# A nanobody against glycine cleavage system H protein

The target is glycine cleavage system H protein from Bdelloidea: MSFIFPLRHCSRLLLLNNQIPRFFSVSSAVLQNTSTSDFERYYTKKHEWLNIIDKNSNEVRIGISDYAQQALGEVVYCELPTIGTKYKKSDSFATLESVKAVSDCYMPIDGEITEINEKLKEEASLINKSPYEQGWLAQAKVDDKNIKDIEKSLMNEKQYQQYIKGELDNEKAT

The starting nanobody, numbered sequentially along its chain: EVQLVESGGGVVQPGGSLRLSCVASRIDFSDSSFAWYRQTPGNQRDWLATIARSGDTYYADSVKGRFTVSRDNAKNTVYLQMNSLRPEDTALYYCRDSVELYWGQGTLVTVSS

In silico complex, binder last:
């Protein structure tokens, strides 16, 4: 999601300050990680998240972070990938249209799409309302060696929170 | 708790056909998507096919043109029709709910001459 949230709107930085206290909340992280999954969530620098949903099949779910959905605004339409399509890391696999902007989503890792969230065709705003639960975009199968190396190529929750804080400071500089 | 029961596995000769069934219970079947996977010993479960709640179907390259997934919402059943079977299709076949991610227990398919 690099440049998905252009800096031309300084008021967006002010809105993003409201997101930072929420991301520092332990209860938000606990709600995302405690009830049904032993797996951590990982993030790209472009604000996609990845969650390993099944180690038996090496499958992941992919979406955009709460930070990204707040900055993007209300999503009104999404173009989801076709199931069975293979993508390389950093390929665009989905496009989100909000009331503010149109943004591409990029594959966090090489993968083959095995499922899409069809409910987004009826209610795209689930991406805003529930970015980590009901608002997932696609599910993909990932090669075993790539799933084992995920921590080397993607950020965990703590690293991502530090990254967003640093990015907001750098956006003021740049 | 969602329950998925696969059946219809067995022994078949190369080039033969077999139809697997997956009966789902304790789930809103018509609002759910389902997928078929297979697993050989020591390996991960491989995705084969997905059938959406809309009835749209999708296939992995390895089975496209040979396998057909279908659903009967009145019977809460998902089917996998397997044609032109090959020895490398020998595996334990699983049905999974793609929305809630529940697994069945699997049914064994053996393709051997």
């Amino acid at each position: 999601m690099s440049f998905i949230f252009p800096l031309r709107h300084c008021s967006r930085l002010l809105l993003l300050n409201n997101q930072i206290p929420r991301f520092f909340s332990v209860s938000s992280a606990v709600l995302q990680n405690t009830s049904t999954s032993d797996f951590e969530r990982y993030y790209t620098k472009k604000h996609e998240w990845l969650n390993i949903i099944d180690k038996n099949s090496n499958e992941v779910r992919i979406g955009i972070s709460d930070y990204a959905q707040q900055a993007l605004g209300e999503v009104v339409y999404c173009e989801l990938p076709t199931i069975g399509t293979k993508y390389k890391k950093s390929d665009s696999f989905a496009t989100l249209e909000s009331v503010k902007a149109v943004s591409d989503c990029y594959m966090p890792i090489d993968g083959e799409i095995t499922e899409i969230n069809e409910k987004l065709k009826e209610e795209a705003s689930l991406i805003n309302k529930s970015p980590y639960e009901q608002g997932w975009l696609a599910q993909a199968k990932v090669d075993d060696k790539n799933i084992k190396d995920i921590e080397k190529s993607l950020m965990n929750e703590k690293q991502y929170q530090q990254y967003i804080k640093g990015e907001l400071d750098n956006e003021k500089a740049t | 708790e969602v329950q998925l029961v696969e059946s219809g596995g067995g022994v078949v000769q190369p080039g033969g056909s077999l139809r697997l069934s997956c009966v789902a219970s304790r789930i809103d079947f018509s609002d759910s998507s389902f997928a078929w996977y297979r697993q050989t010993p020591g390996n991960q479960r491989d995705w084969l096919a997905t059938i959406a709640r809309s009835g749209d179907t999708y296939y992995a390259d390895s089975v496209k043109g040979r396998f057909t997934v279908s659903r009967d919402n009145a019977k809460n059943t998902v089917y996998l029709q397997m044609n032109s079977l090959r020895p490398e299709d020998t595996a334990l076949y699983y049905c999974r709910d793609s929305v809630e991610l529940y697994w069945g227990q699997g049914t064994l398919v053996t393709v051997s001459s």

Every structure and binding outcome here was computed, and nothing was measured.

## The CDR loops along target Ile53, Ile83 and Glu115

Step 1 was D31N+S98F+L101M. The binder's Asp31, in CDR1, grazed target Lys119. In CDR3, Ser98 made a backbone hydrogen bond with target Arg61 and lay against Glu115, while Leu101 rested on Ile53. Applied to the starting design, these substitutions strongly disfavored predicted binding. No reliable pose emerged. Phenylalanine may have been too bulky, but no single substitution could be blamed.

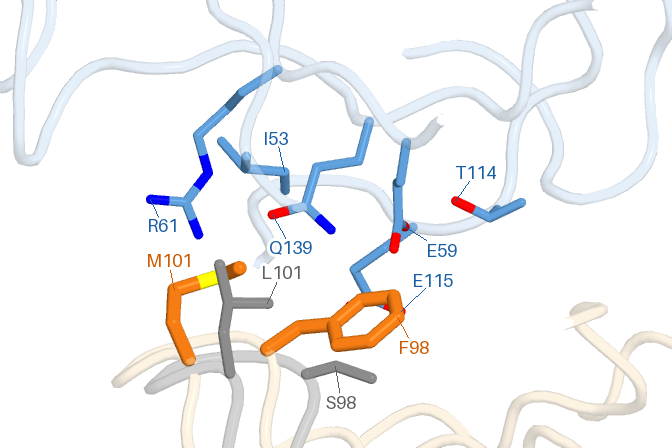
S98F and L101M near target Ile53, Arg61 and Glu115, with old side chains gray, new ones orange and target residues blue. Dashes in these pictures mark polar contacts in a single prediction; a bond that most other predictions lack is treated as absent in the text.

Step 2 modeled Y58L, replacing a CDR2 tyrosine that lay against target Ile83. It appeared to impair binding severely, and the binder could not be placed with confidence. Leucine is also hydrophobic, so the ring's shape or reach probably mattered.

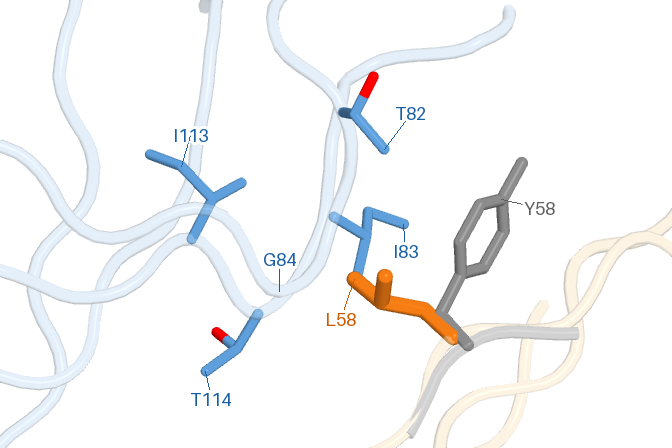
Y58L overlaid on the earlier pose, near target Thr82, Ile83 and Gly84.

Step 3, S33P+S98G+L101Y, changed CDR1 Ser33, which brushed target Glu115 and Glu118, along with the CDR3 residues facing Arg61 and Ile53. Under these substitutions, predicted affinity moved sharply downward. The complex was left undefined. Proline restricts a backbone and glycine loosens it, so either might have disturbed its loop.

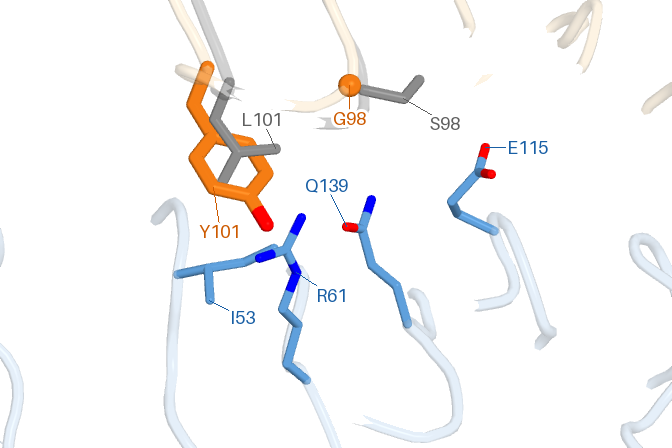
L101Y and S98G overlaid on the earlier pose, near target Ile53, Arg61 and Glu115.

Step 4 was T50P+A52R+R53K, in CDR2. Thr50 sat against target Ile83 and hydrogen-bonded to the Thr114 backbone, Ala52 grazed Glu118, and Arg53 formed a salt bridge with Glu122. Given these changes, the model expected diminished binding. Arg52 gained a salt bridge to Glu118, but Pro50 and Lys53 made only glancing contact. The pose shifted, costing framework Trp47 some packing and Asp46 its bridge to target Lys141. These losses probably outweighed the gains.

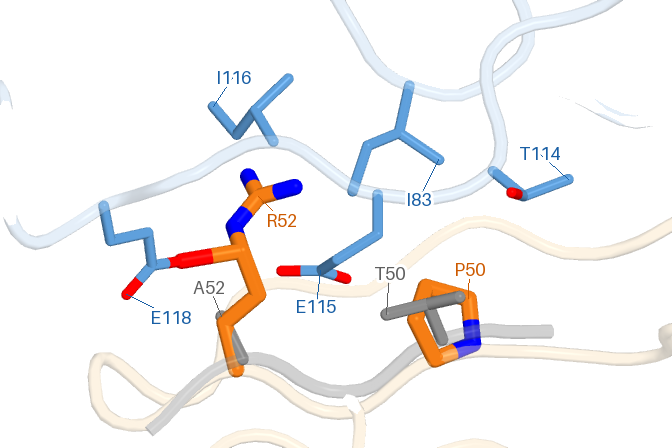
A52R and T50P near target Ile83, Thr114 and Glu118.

## Around target Glu118 and Lys119

Step 5 made V99E in the still unchanged starting design, at a CDR3 valine with no lasting target contact. This binder was predicted to bind more avidly than its parent. Glu99 formed a salt bridge with target Lys119, which probably explained the gain: an idle side chain now met a complementary charge. This became the best design so far.

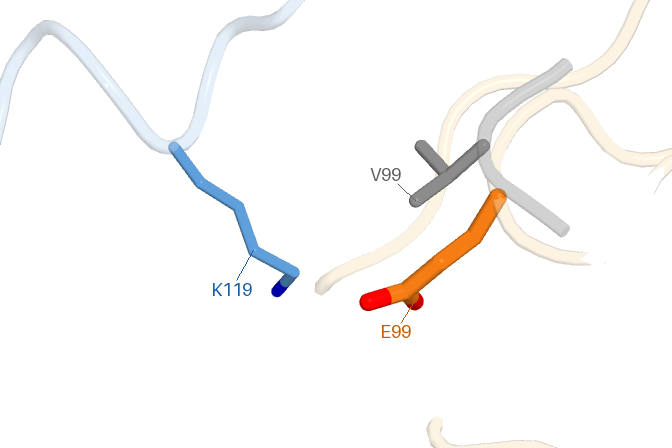
V99E near target Lys119, with the old binder overlaid on the new pose.

Step 6 was R53T. Arg53 now bridged to target Glu118 and Glu122, packing against Glu118 and hydrogen-bonding to its backbone, but it also lay near the like charge of Lys119. Applied to the best design so far, R53T was binding-neutral in the prediction. Threonine packed against Glu118 and made two kinds of hydrogen bond to it, through backbone and side chain. These bonds and the relieved repulsion may have offset the lost salt bridges. Arg53 stayed.

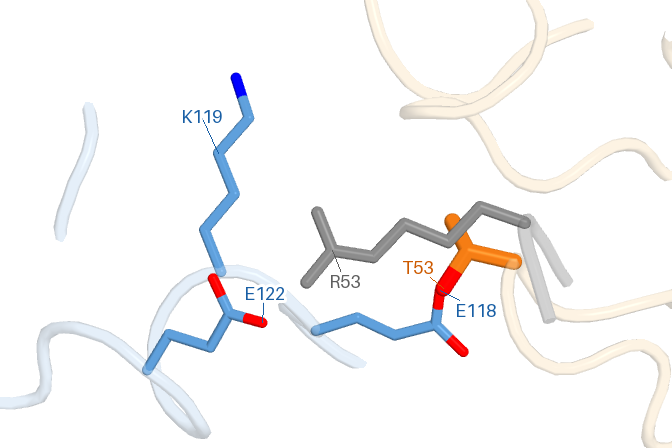
R53T near target Glu118, Lys119 and Glu122.

Step 7 modeled D31Y, at an aspartate that by now formed a salt bridge with target Lys119. It appeared to leave binding essentially unaffected. Tyr31 lay against the lysine, perhaps compensating for the lost charge pair, while the binder's Arg53 lost its bridge to Glu118. The substitution was not kept.

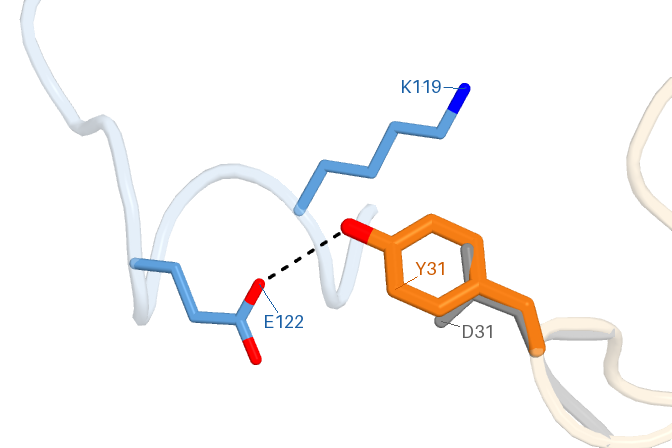
D31Y near target Lys119 and Glu122, with the old binder overlaid on the new pose.

Step 8 was D31S+A52S+E100H. Asp31 paired with target Lys119, Ala52 brushed Glu118, and CDR3 Glu100 had no steady partner. Under these substitutions, computed affinity moved upward. The contacts did not explain why: Ser31 and His100 held nothing steadily, Ser52 still only brushed Glu118, and Arg53 lost its bridge to that residue. Shedding two negative charges near an acidic surface may have helped. All three were carried forward.

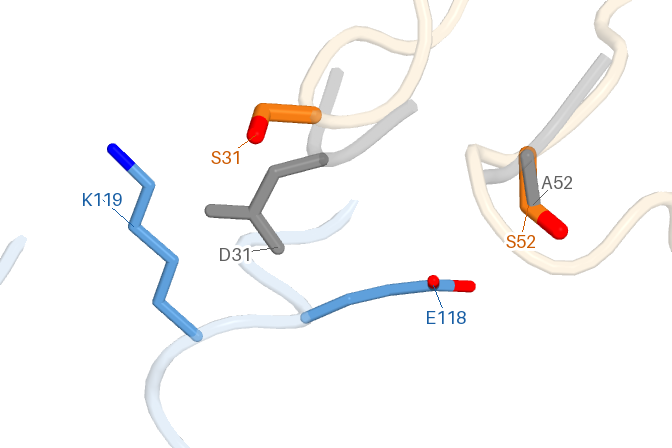
D31S and A52S near target Glu118 and Lys119.

## Target Ile83 and the acidic patches

Step 9 was S33G+T50E+S52I. Ser33 hydrogen-bonded to target Glu115, Thr50 held Ile83 and the Thr114 backbone, and Ser52 grazed Glu118. Given this trio, the model expected greatly diminished binding. It found no dependable pose. Removing three hydroxyls and adding an acid near the target's glutamates could each have contributed.

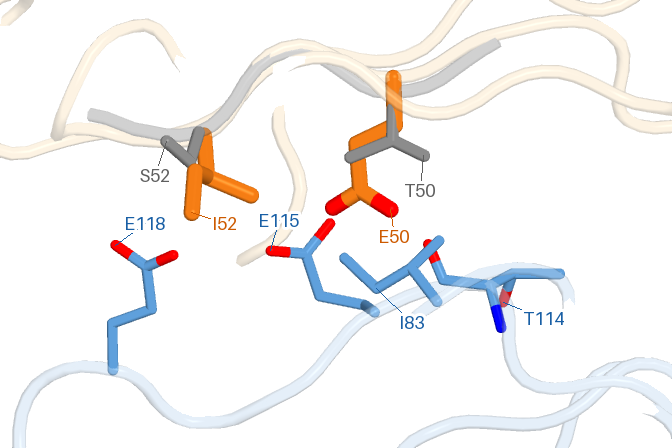
T50E and S52I overlaid on the earlier pose, near target Ile83, Thr114, Glu115 and Glu118.

Step 10, R96Q, replaced the CDR3 arginine that bridged to target Asp54 and Glu59. This binder was predicted to bind far less avidly than the best design so far. Its placement became uncertain. Glutamine can donate hydrogen bonds but is neutral, suggesting that the acidic pair needed a positive charge.

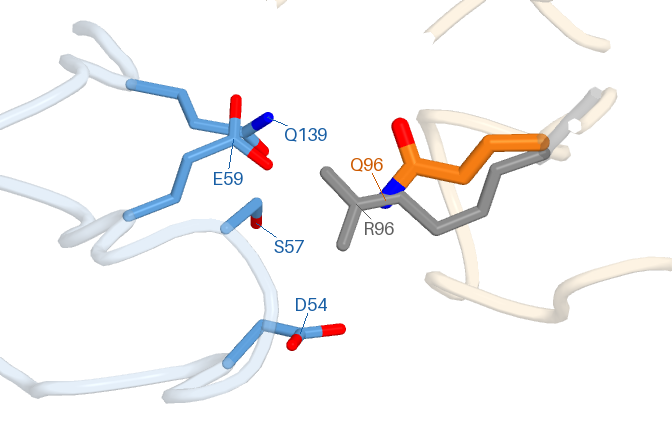
R96Q overlaid on the earlier pose, near target Asp54 and Glu59.

Step 11 was Y58D, where the tyrosine now rested on both target Thr82 and Ile83. Applied to the best design so far, it strongly disfavored predicted binding. No credible pose remained. Neither aspartate nor leucine had replaced Tyr58 successfully, which pointed to a need for its broad aromatic surface.

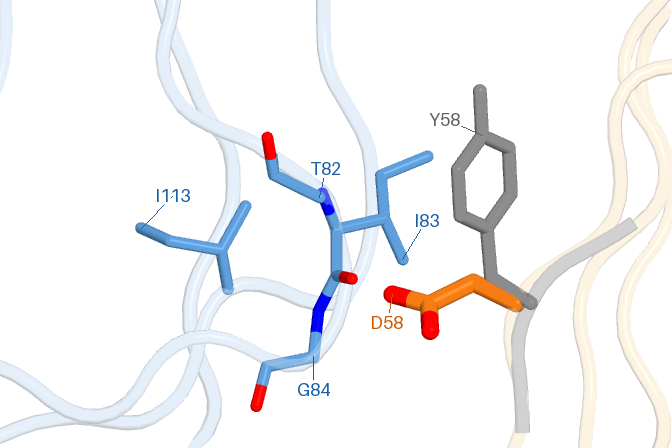
Y58D overlaid on the earlier pose, near target Thr82 and Ile83.

Step 12 modeled S52K+R53Y+S54N in CDR2. Both serines brushed target Glu118, while Arg53 packed against it and hydrogen-bonded to its backbone. The combination appeared to impair binding greatly. Lys52 bridged to Glu115 and Glu118, Tyr53 kept only packing, and Asn54 had no stable contact. Meanwhile, the binder's Ser33 and Thr50 lost their holds on the target. As in step 4, a long basic residue at position 52 gained charge pairing but may have displaced more valuable contacts.

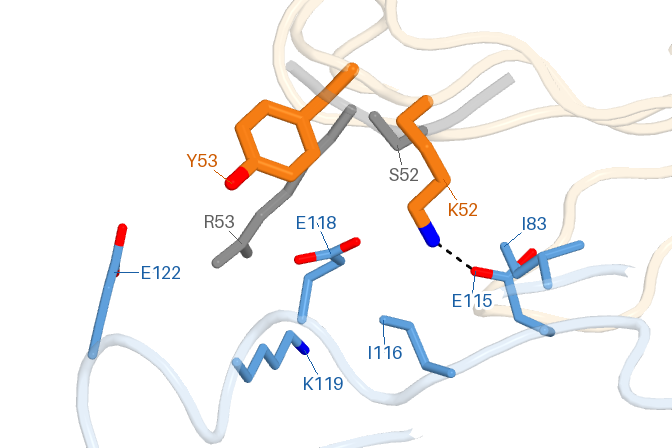
S52K and R53Y near target Glu115, Glu118 and Glu122.

Step 13, R96H, returned to the arginine paired with target Asp54 and Glu59. Under this substitution, predicted affinity moved downward, though less steeply than with glutamine. His96 made no lasting contact. Being shorter and mostly uncharged, it probably could not serve the two acids. Steps 9 to 13 left the best design so far unchanged.

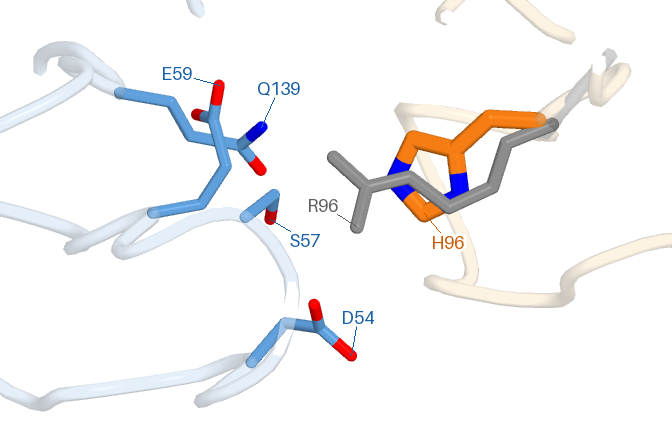
R96H near target Asp54 and Glu59.

## CDR2 at target Glu118, and the tip of CDR3

Step 14 tried R53T again, on the design from step 8. Here Arg53 packed against target Glu118 and hydrogen-bonded to its backbone, without salt bridges. Given R53T, the model expected improved binding. Thr53 made the same contacts with Glu118 as in step 6, but this time it had no salt bridges to make up for, which may explain the different outcome. It was kept.

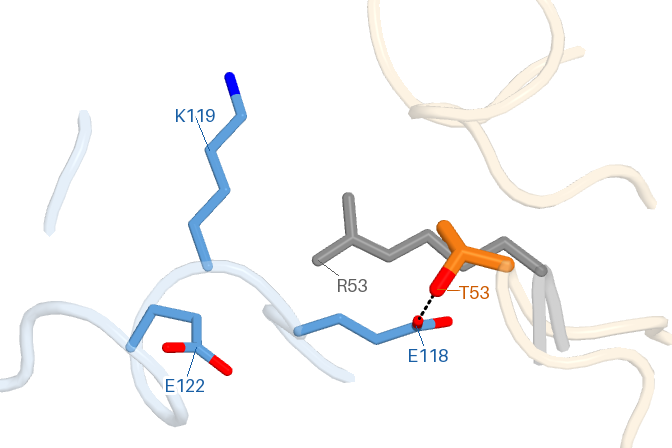
R53T near target Glu118, Lys119 and Glu122.

Step 15 was H100T, at a CDR3 histidine that only skimmed target Thr34. This binder was predicted to bind about as avidly as the best design so far. Thr100 had no steady partner, consistent with a position at the margin of the interface. His100 stayed.

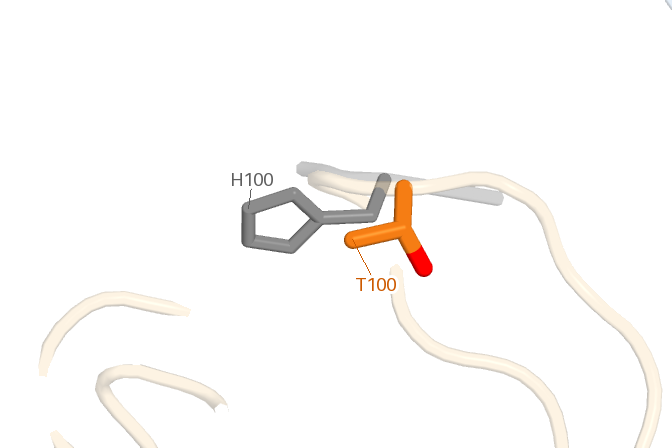
H100T, with no target residue close enough to be drawn.

## The whole interface

The overall best design came from step 14 and carried D31S+A52S+R53T+V99E+E100H. It was predicted to bind far better than the start, with a confidently modeled interface.

Its sequence was: EVQLVESGGGVVQPGGSLRLSCVASRIDFSSSSFAWYRQTPGNQRDWLATISTSGDTYYADSVKGRFTVSRDNAKNTVYLQMNSLRPEDTALYYCRDSEHLYWGQGTLVTVSS

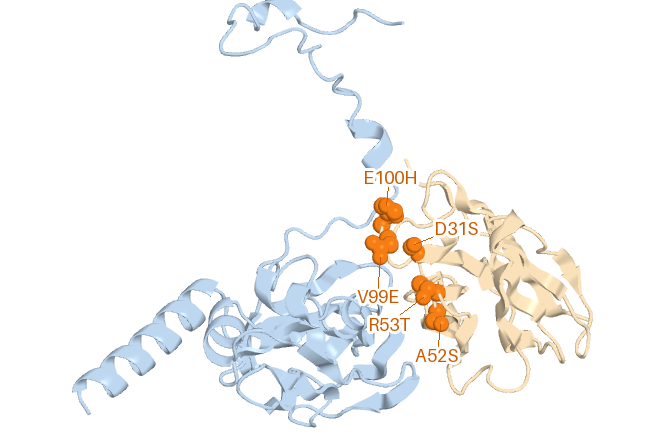
The final complex, with the target pale blue, the binder pale orange and side chains that differ from the start as orange spheres.

The predictions favored arginine at binder position 96 for target Asp54 and Glu59, and tyrosine at 58 against Thr82 and Ile83. Each suffered under both replacements tried. They also favored glutamate at 99 for Lys119 and, once Arg53's salt bridges had gone, a small hydrogen-bonding threonine at 53 for Glu118.

The binder's Ser33, Thr50, Ser98 and Leu101 seemed worth keeping, although they were changed only in combinations. Framework residues also carried the modeled interface but were never varied: Tyr37, Gln44, Arg45 and Trp103 met the target stretch from Asp54 to Glu59, Trp47 covered Ile83, Gly84, Glu112 and Thr114, and Asp61 paired with Lys86. Binder positions 31 and 100 were more tolerant.

The predictions argued against removing the charge at 96 or the ring at 58 and, less certainly, against large side chains at 52. New salt bridges were not enough when Thr50's hold on the target was lost along the way.